# An antibody interface on Cysteine-rich CPCC

A phenylalanine on one strand of the bacterial protein Cysteine-rich CPCC lies where both chains of an antibody Fv meet their target. Around it are acidic side chains, loops with exposed backbone and short helices bearing hydrophobic residues. All structures and outcomes described here are computed predictions of this interface, not measurements.

Target sequence: MIKDRIACPCCGFLTLESYGHFDLCEVCFWEDDLLQRVQPDYGGGANVPCLNEARENFRAFGACEREALECVRPPIPEEKGFA

Starting design: VH: QVQLTESGPGLVAPSQSLSITCTVSGFPLTYSYMHWVRQPPGKGLEWLVVIFHDDSAGYNSALKSRLSISKDNSKSQVFLKMNSLQTDDTAMYYCARLSKTTYWGQGTTLTVSS VL: DIELTQSPATLSVTPGDSVSLSCRASQSVDNELHWYQQKSHESPRLLIKYAAIRASGIPSRFSGSGSGTDFTLSINSVETEDFGMYFCQQDYKFTATFGGGTKLEIK

Computed backbone of the complex, before any changes:
Amino acid sequence: MIKDRIACPCCGFLTLESYGHFDLCEVCFWEDDLLQRVQPDYGGGANVPCLNEARENFRAFGACEREALECVRPPIPEEKGFA
Amino acid sequence: QVQLTESGPGLVAPSQSLSITCTVSGFPLTYSYMHWVRQPPGKGLEWLVVIFHDDSAGYNSALKSRLSISKDNSKSQVFLKMNSLQTDDTAMYYCARLSKTTYWGQGTTLTVSS
Amino acid sequence: DIELTQSPATLSVTPGDSVSLSCRASQSVDNELHWYQQKSHESPRLLIKYAAIRASGIPSRFSGSGSGTDFTLSINSVETEDFGMYFCQQDYKFTATFGGGTKLEIK
Repeated sequence: MIKDRIACPCCGFLTLESYGHFDLCEVCFWEDDLLQRVQPDYGGGANVPCLNEARENFRAFGACEREALECVRPPIPEEKGFA
Repeated sequence: QVQLTESGPGLVAPSQSLSITCTVSGFPLTYSYMHWVRQPPGKGLEWLVVIFHDDSAGYNSALKSRLSISKDNSKSQVFLKMNSLQTDDTAMYYCARLSKTTYWGQGTTLTVSS
Repeated sequence: DIELTQSPATLSVTPGDSVSLSCRASQSVDNELHWYQQKSHESPRLLIKYAAIRASGIPSRFSGSGSGTDFTLSINSVETEDFGMYFCQQDYKFTATFGGGTKLEIK
């Protein structure tokens, strides 16, 4: 069953089913922690880096943190907004 | 620092109801979530339920009819209730955050006995 | 619910041996499979997250592999502090499940 997807706060691709339920973005490996989303400088939540740092990391090397580099994948067309 | 502390009645008679509290410190519960997991003596771990920030919940399907979960953000407390207790509900009960970064309480023992 | 089957149930080894523990899921959980260690009278301790990522502070002798339905925890050169119970756990989608566990014991 395909569901409407929403944007990952870290990478912006449409990889999440909902916010605030620690859903994992498989593109950047960000785990959606509401605390870190509403307080983007909060580190040590579900993710070690804060959201602001994770965004910089994704732009720099393609993952929310270096430890996740071997686990990430490119977005698929649906995640980019293609039908 | 994150600390999770469970408290409960210890000993309960069969057919009664369980109420266990998880007290949270080190982060605001308002934006967070909590799992409950139990472990019967000498046995493996059994996941029970999760409650999210918006009070939505996911349940172990085998136990759903007997479980309820709620929280009070102002007291930083999560409450687990289980009805119709039987002796095989005897276990250590943990609250936990199960994510890429995990935290477990020390657990509280429930014994169900006549 | 997704069932996780761990094998073997018990693994008896001498310190210095290398071992592999298996976890099989009843349906795909992608990479959302995590490994825990539990010693007597302690809370579980996360070892490996998302099949292959070592948790903070976990020695390099622990490694994980697999995806979909078949997962492995490997311990290279078992040390005496490694004896205890090992559980796999999945949280694919909204809910979670634990496997039945593998006991690692001294031969």

Binder residues are marked HC (heavy chain) or LC (light chain), and unmarked residues belong to the target. Numbering runs sequentially along each chain and follows no antibody scheme.

The phenylalanine is F29. In the starting design, LC Y50 and LC I53 rest against it, while HC K100 bonds to its backbone and pairs with E65. Elsewhere, CDR-H1 covers the helical residues L34, L35 and V38, and aromatic side chains from both chains gather around H21 and F22. Each trial makes one substitution in the best design so far, called the incumbent, and is judged against it.

## The helical patch and the surroundings of F29

The first trial, HC Y31K, replaces the CDR-H1 tyrosine that lies across L34, L35 and V38. Predicted affinity for the variant falls sharply. The complex cannot be modelled reliably, so the contacts of the lysine are unknown. A broad ring suits a patch of aliphatic side chains, and a narrow, charged chain probably covers it poorly.

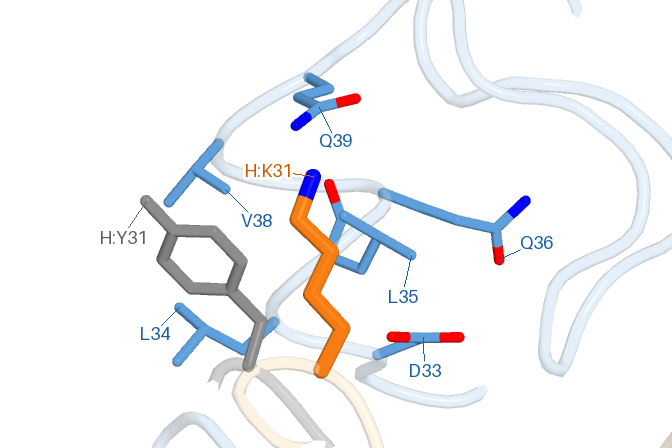
HC Y31K is overlaid on the incumbent's pose near L34, L35 and V38, with the old side chain gray, the new one orange and target residues blue. Dashes in these pictures mark polar contacts in a single prediction; a bond that most other predictions lack is treated as absent in the text.

HC K100R alters a CDR-H3 lysine that hydrogen-bonds to N47 and the F29 backbone, bonds through its own backbone to E31, and forms a salt bridge with E65. With arginine installed, the design is predicted to be a roughly equivalent binder, and the lysine stays. Arginine keeps the links to F29, N47 and E65 but loses those to E31, while HC S99 gains a bond to the G45 backbone and HC T101 touches G44. The charge is conserved, and in this background the gains and losses appear to cancel.

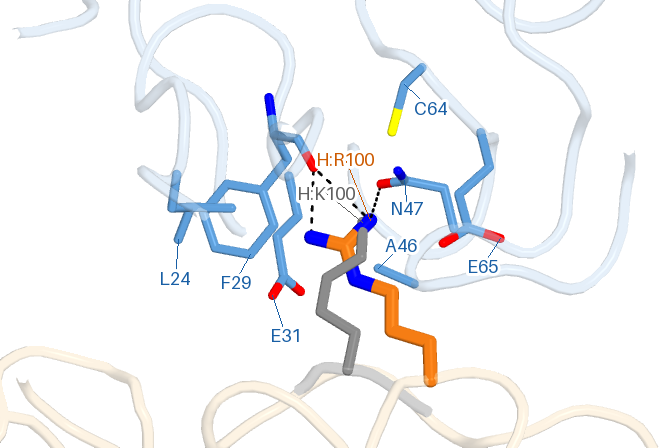
HC K100R is shown among F29, E31, N47 and E65.

LC I53S changes the CDR-L2 isoleucine that contacts F29 and C71. Of the two designs, the better predicted binder is the variant, which becomes the incumbent. Serine still touches F29 but no longer reaches C71. HC K100 now also leans against F29, and an unfavorable approach between the negative charges of LC D30 and E26 disappears. Since the serine adds no contact itself, the benefit may come from removing a rigid, branched side chain and letting the interface settle.

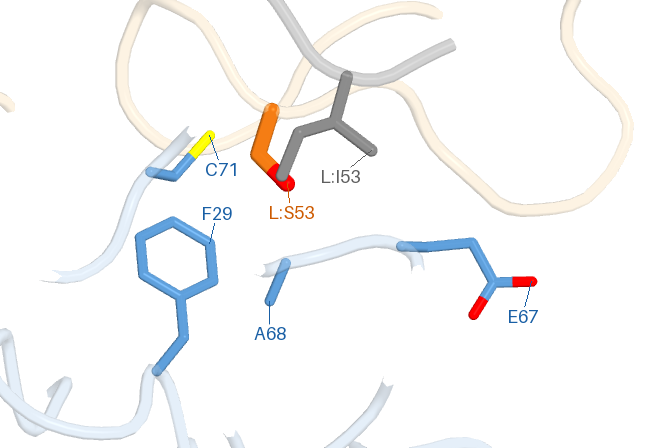
LC I53S is shown with F29, E67, A68 and C71.

## The tyrosines of CDR-H1 and CDR-L2

HC Y33W enlarges the aromatic residue that sits against F22. In the variant, the modelled association with the target is far weaker than in the incumbent. No dependable structure emerges. Tryptophan preserves aromatic character, so the likely difficulty is the size or shape of its double ring.

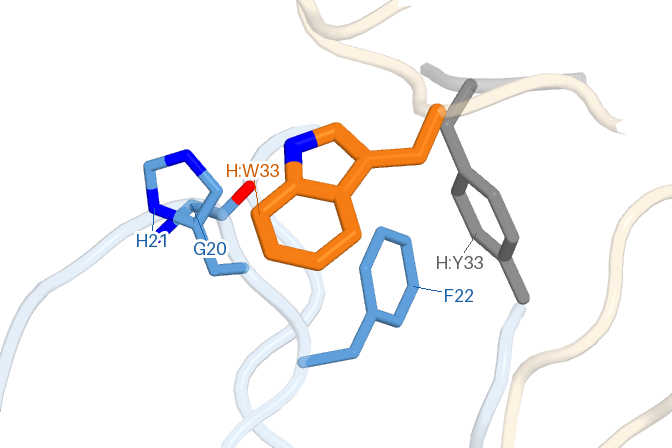
HC Y33W is superimposed on the incumbent's pose beside G20, H21 and F22.

LC Y50R replaces a tyrosine that lies against L24, F29 and E31 and hydrogen-bonds to the last of these. According to the structural model, the substitution greatly decreases binding, and the variant's position on the target is uncertain. Arginine could in principle pair with E31, but a complementary charge seems a poor exchange for a ring that also fits the neighboring hydrophobic surface.

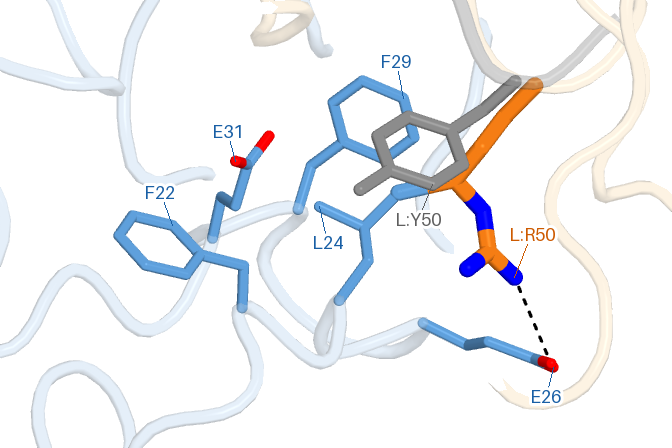
LC Y50R is shown near L24, E26, F29 and E31.

HC Y31K is next tried in the background containing LC S53, again removing the ring from L34, L35 and V38. Predicted affinity drops steeply, and once more there is no trustworthy model of the complex. The light-chain change evidently does not relieve the dependence on this heavy-chain contact.

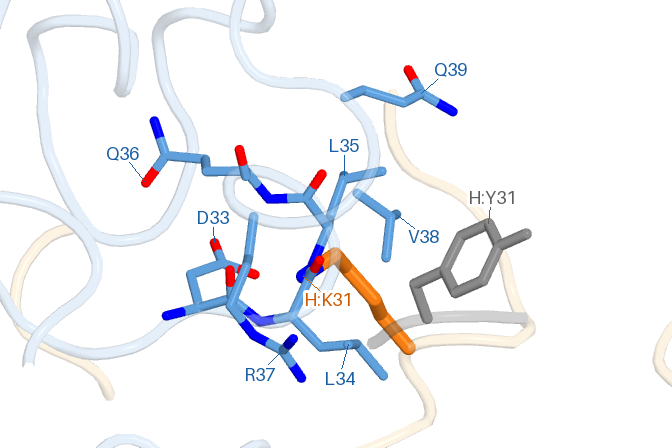
HC Y31K is placed on the incumbent's pose alongside D33, L34, L35 and V38.

HC Y33G removes the side chain that meets F22 altogether. With glycine installed, the design is expected to be a much inferior binder, and it cannot be placed on the target with confidence. Glycine would leave a gap and loosen the backbone. Taken with the tryptophan result, this suggests that the position needs a close match in size, which tyrosine supplies.

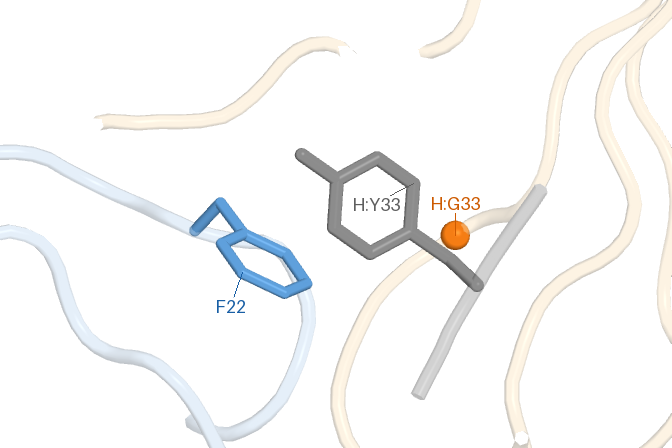
HC Y33G is overlaid on the incumbent's pose next to F22.

LC Y50M puts a flexible, nonpolar chain in place of the tyrosine spanning L24, F29 and E31. Between incumbent and variant, the prediction favors the incumbent by a wide margin. The variant's contacts cannot be read reliably. Methionine has neither a flat ring nor a hydroxyl, and hydrophobicity alone appears insufficient here.

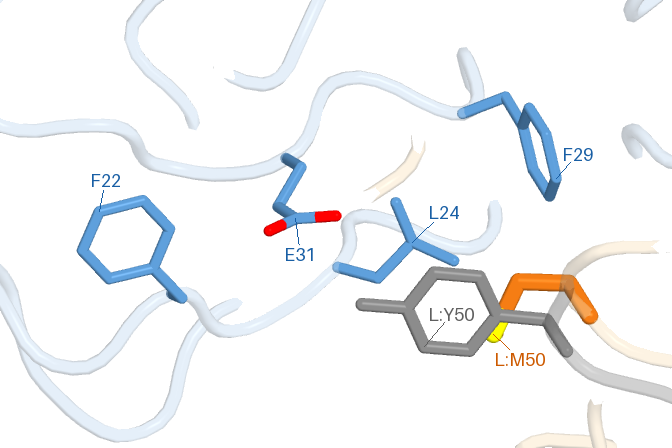
LC Y50M is shown with F22, L24, F29 and E31.

## The H21 loop and the E31 strand

LC F94Y adds a hydroxyl to the CDR-L3 phenylalanine that rests on H21. The variant's predicted hold on the target is stronger than the incumbent's, and it is carried forward with LC S53 retained. The tyrosine keeps the H21 contact and extends to D23, with which it forms a hydrogen bond. The gain probably comes from giving that carboxylate a donor without disturbing a ring that already fits.

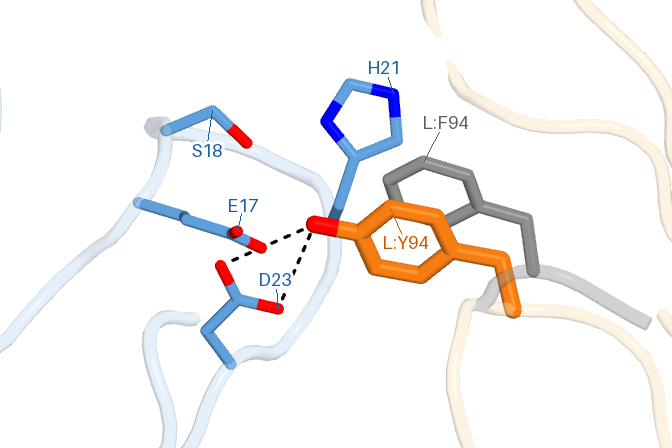
LC F94Y is shown with E17, S18, H21 and D23.

HC K100R is now made in this new incumbent, where the lysine engages F29, E31, N47 and E65. According to the model, it markedly decreases binding, and no credible arrangement of the complex is obtained. The same substitution was about neutral earlier, and the contacts do not explain the difference. Tolerance of arginine may depend on the background, or its prediction may simply be unstable.

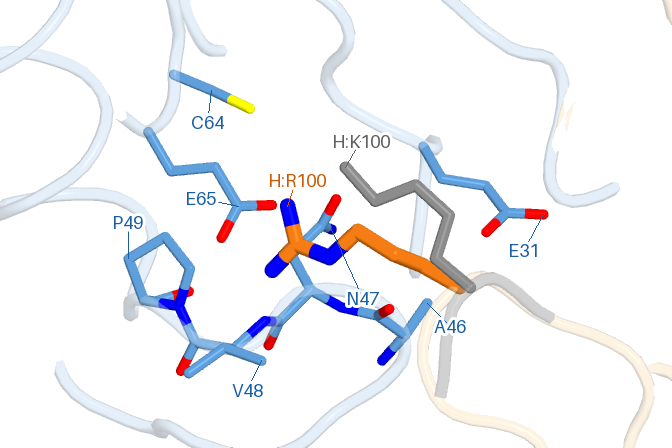
HC K100R is superimposed on the incumbent's pose near E31, N47, C64 and E65.

HC F52Y adds a hydroxyl to the CDR-H2 phenylalanine that touches H21. Predicted affinity stays about the same, and the substitution is not kept. The tyrosine contacts both H21 and F22, but HC H53 loses its bond to the G20 backbone and LC Y94 loses its hold on D23. Unlike the hydroxyl at LC 94, this one finds no hydrogen-bond partner on the target, and the added packing seems to be offset by the losses nearby.

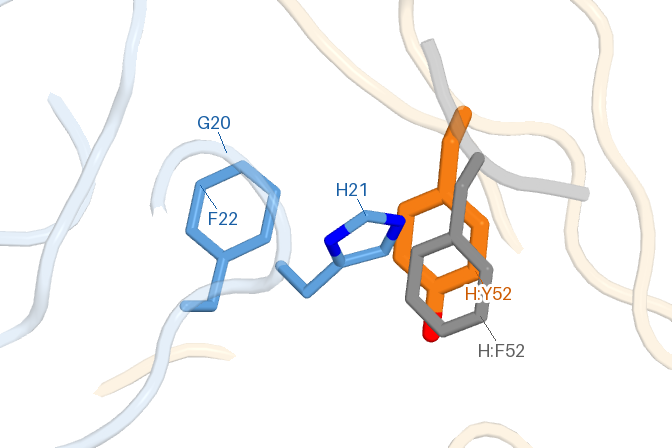
HC F52Y is shown beside G20, H21 and F22.

LC Y50L substitutes a branched aliphatic residue for the tyrosine against L24, F29 and E31. With leucine installed, the design is predicted to be a far poorer binder. Leucine still touches L24 and F29, but the contact and hydrogen bond with E31 are gone, as is the bond from HC T101 to the G45 backbone. All the replacements tried at LC 50 lack a ring with a polar tip, which may be what bridges this mixed surface. They do not separate the ring's contribution from the hydroxyl's.

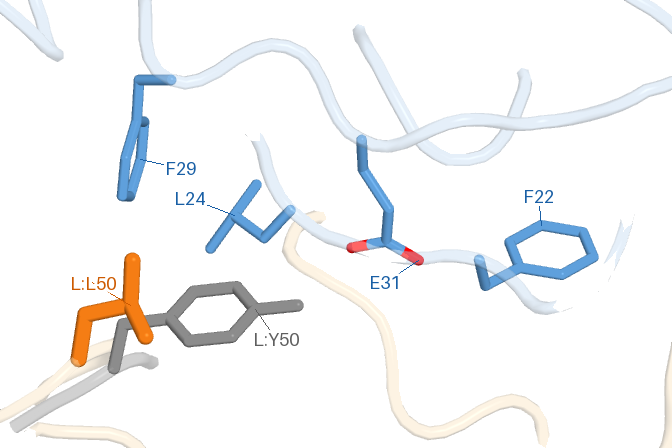
LC Y50L is shown among F22, L24, F29 and E31.

## The region from E65 to C71

LC S53M lengthens the serine whose only target contact is F29. Of the two designs, the variant is computed to bind better, and it becomes the incumbent. Methionine keeps F29 and reaches E65, E67, A68 and C71. Elsewhere, HC D54 bonds to H21, LC N31 bonds to E26 and HC T101 touches V48, although LC K93 loses its salt bridge with E17 and HC K100 no longer leans on F29. Both serine and methionine lack the branching of isoleucine, and methionine probably gains further by following the surface of the helix.

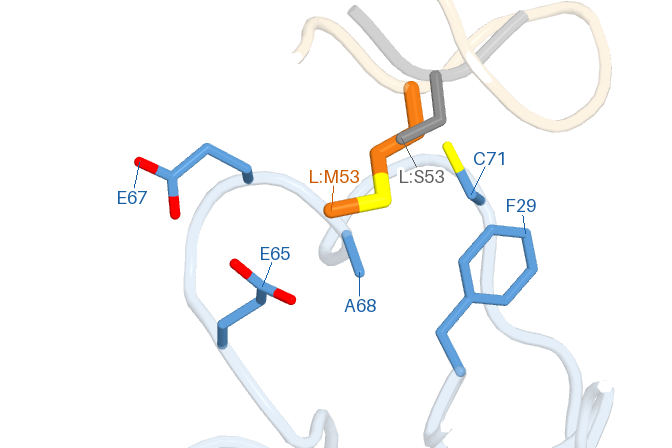
LC S53M is shown with F29, E65, E67, A68 and C71.

HC K100R is tested with LC M53 present, replacing a lysine still linked to F29, E31, N47 and E65. In the variant, the modelled interaction is weaker than in the incumbent, so lysine remains. Arginine forms salt bridges with both E31 and E65 and a backbone bond with A46, but gives up N47. HC T101 loses its backbone bond with A46 and its contact with V48, and HC G26 loses its bond to Y42, with only some new packing at F22 and G44 in return. The bulkier group seems to rearrange CDR-H3, at a cost that varies with the background, and the extra salt bridge does not repay it.

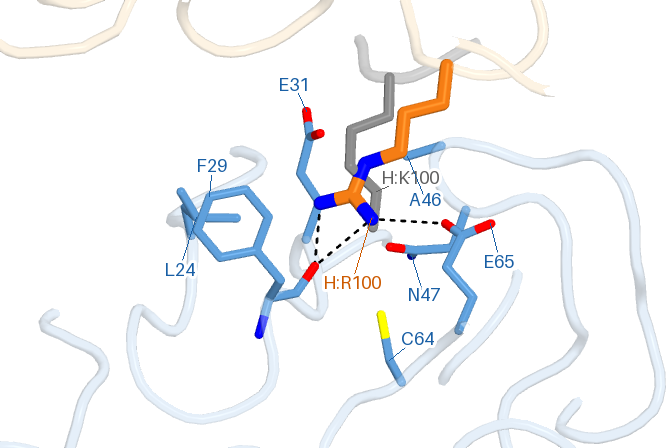
HC K100R is shown with F29, E31, A46, N47 and E65.

LC A52K replaces a CDR-L2 alanine that only grazes C71. According to the structural model, binding is essentially unaffected, and the alanine is kept. Lysine makes the same marginal contact and finds no acidic partner, probably because it points into solvent.

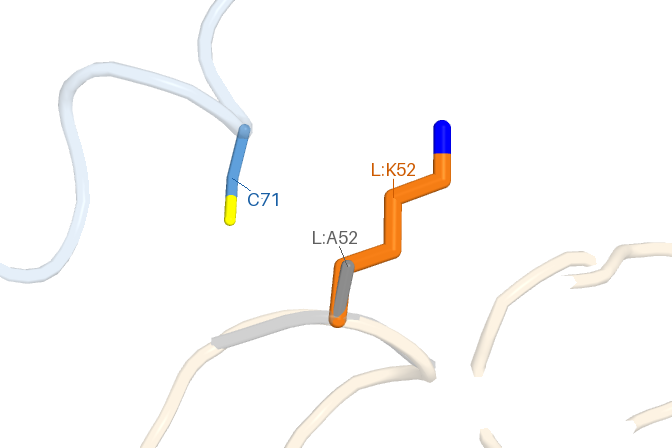
LC A52K is shown next to C71.

## What the target asks of a binder

The best design overall differs from the start by LC I53M + LC F94Y, the methionine having been reached by way of serine. It is predicted to bind far better than the starting design, and its interface is modelled with confidence.

Final design: VH: QVQLTESGPGLVAPSQSLSITCTVSGFPLTYSYMHWVRQPPGKGLEWLVVIFHDDSAGYNSALKSRLSISKDNSKSQVFLKMNSLQTDDTAMYYCARLSKTTYWGQGTTLTVSS VL: DIELTQSPATLSVTPGDSVSLSCRASQSVDNELHWYQQKSHESPRLLIKYAAMRASGIPSRFSGSGSGTDFTLSINSVETEDFGMYFCQQDYKYTATFGGGTKLEIK

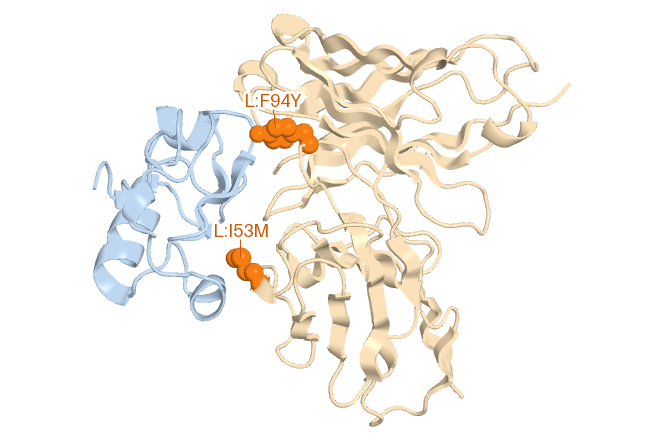
The final complex is shown with the target pale blue, the binder pale orange and the side chains that differ from the start as orange spheres.

The predictions favor an interface carried by well-fitted tyrosines: HC Y31 over L34, L35 and V38, HC Y33 against F22, and LC Y50 across L24, F29 and E31. At HC 100 they favor lysine, which joins F29, E31, N47 and E65, with arginine at best its equal. LC 53 does best with a long, unbranched, nonpolar side chain reaching from F29 to the helix at E67, A68 and C71, and LC 94 with a ring on H21 that also offers a hydroxyl to D23. HC 52 accepts phenylalanine or tyrosine, and LC 52 alanine or lysine.

The predictions argue against trading the tyrosines at HC 31 and LC 50 for charged or, at LC 50, aliphatic residues, and against greatly enlarging or shrinking HC 33. Although the site is acidic, none of the added positive charges improves predicted binding, so fit should come before charge.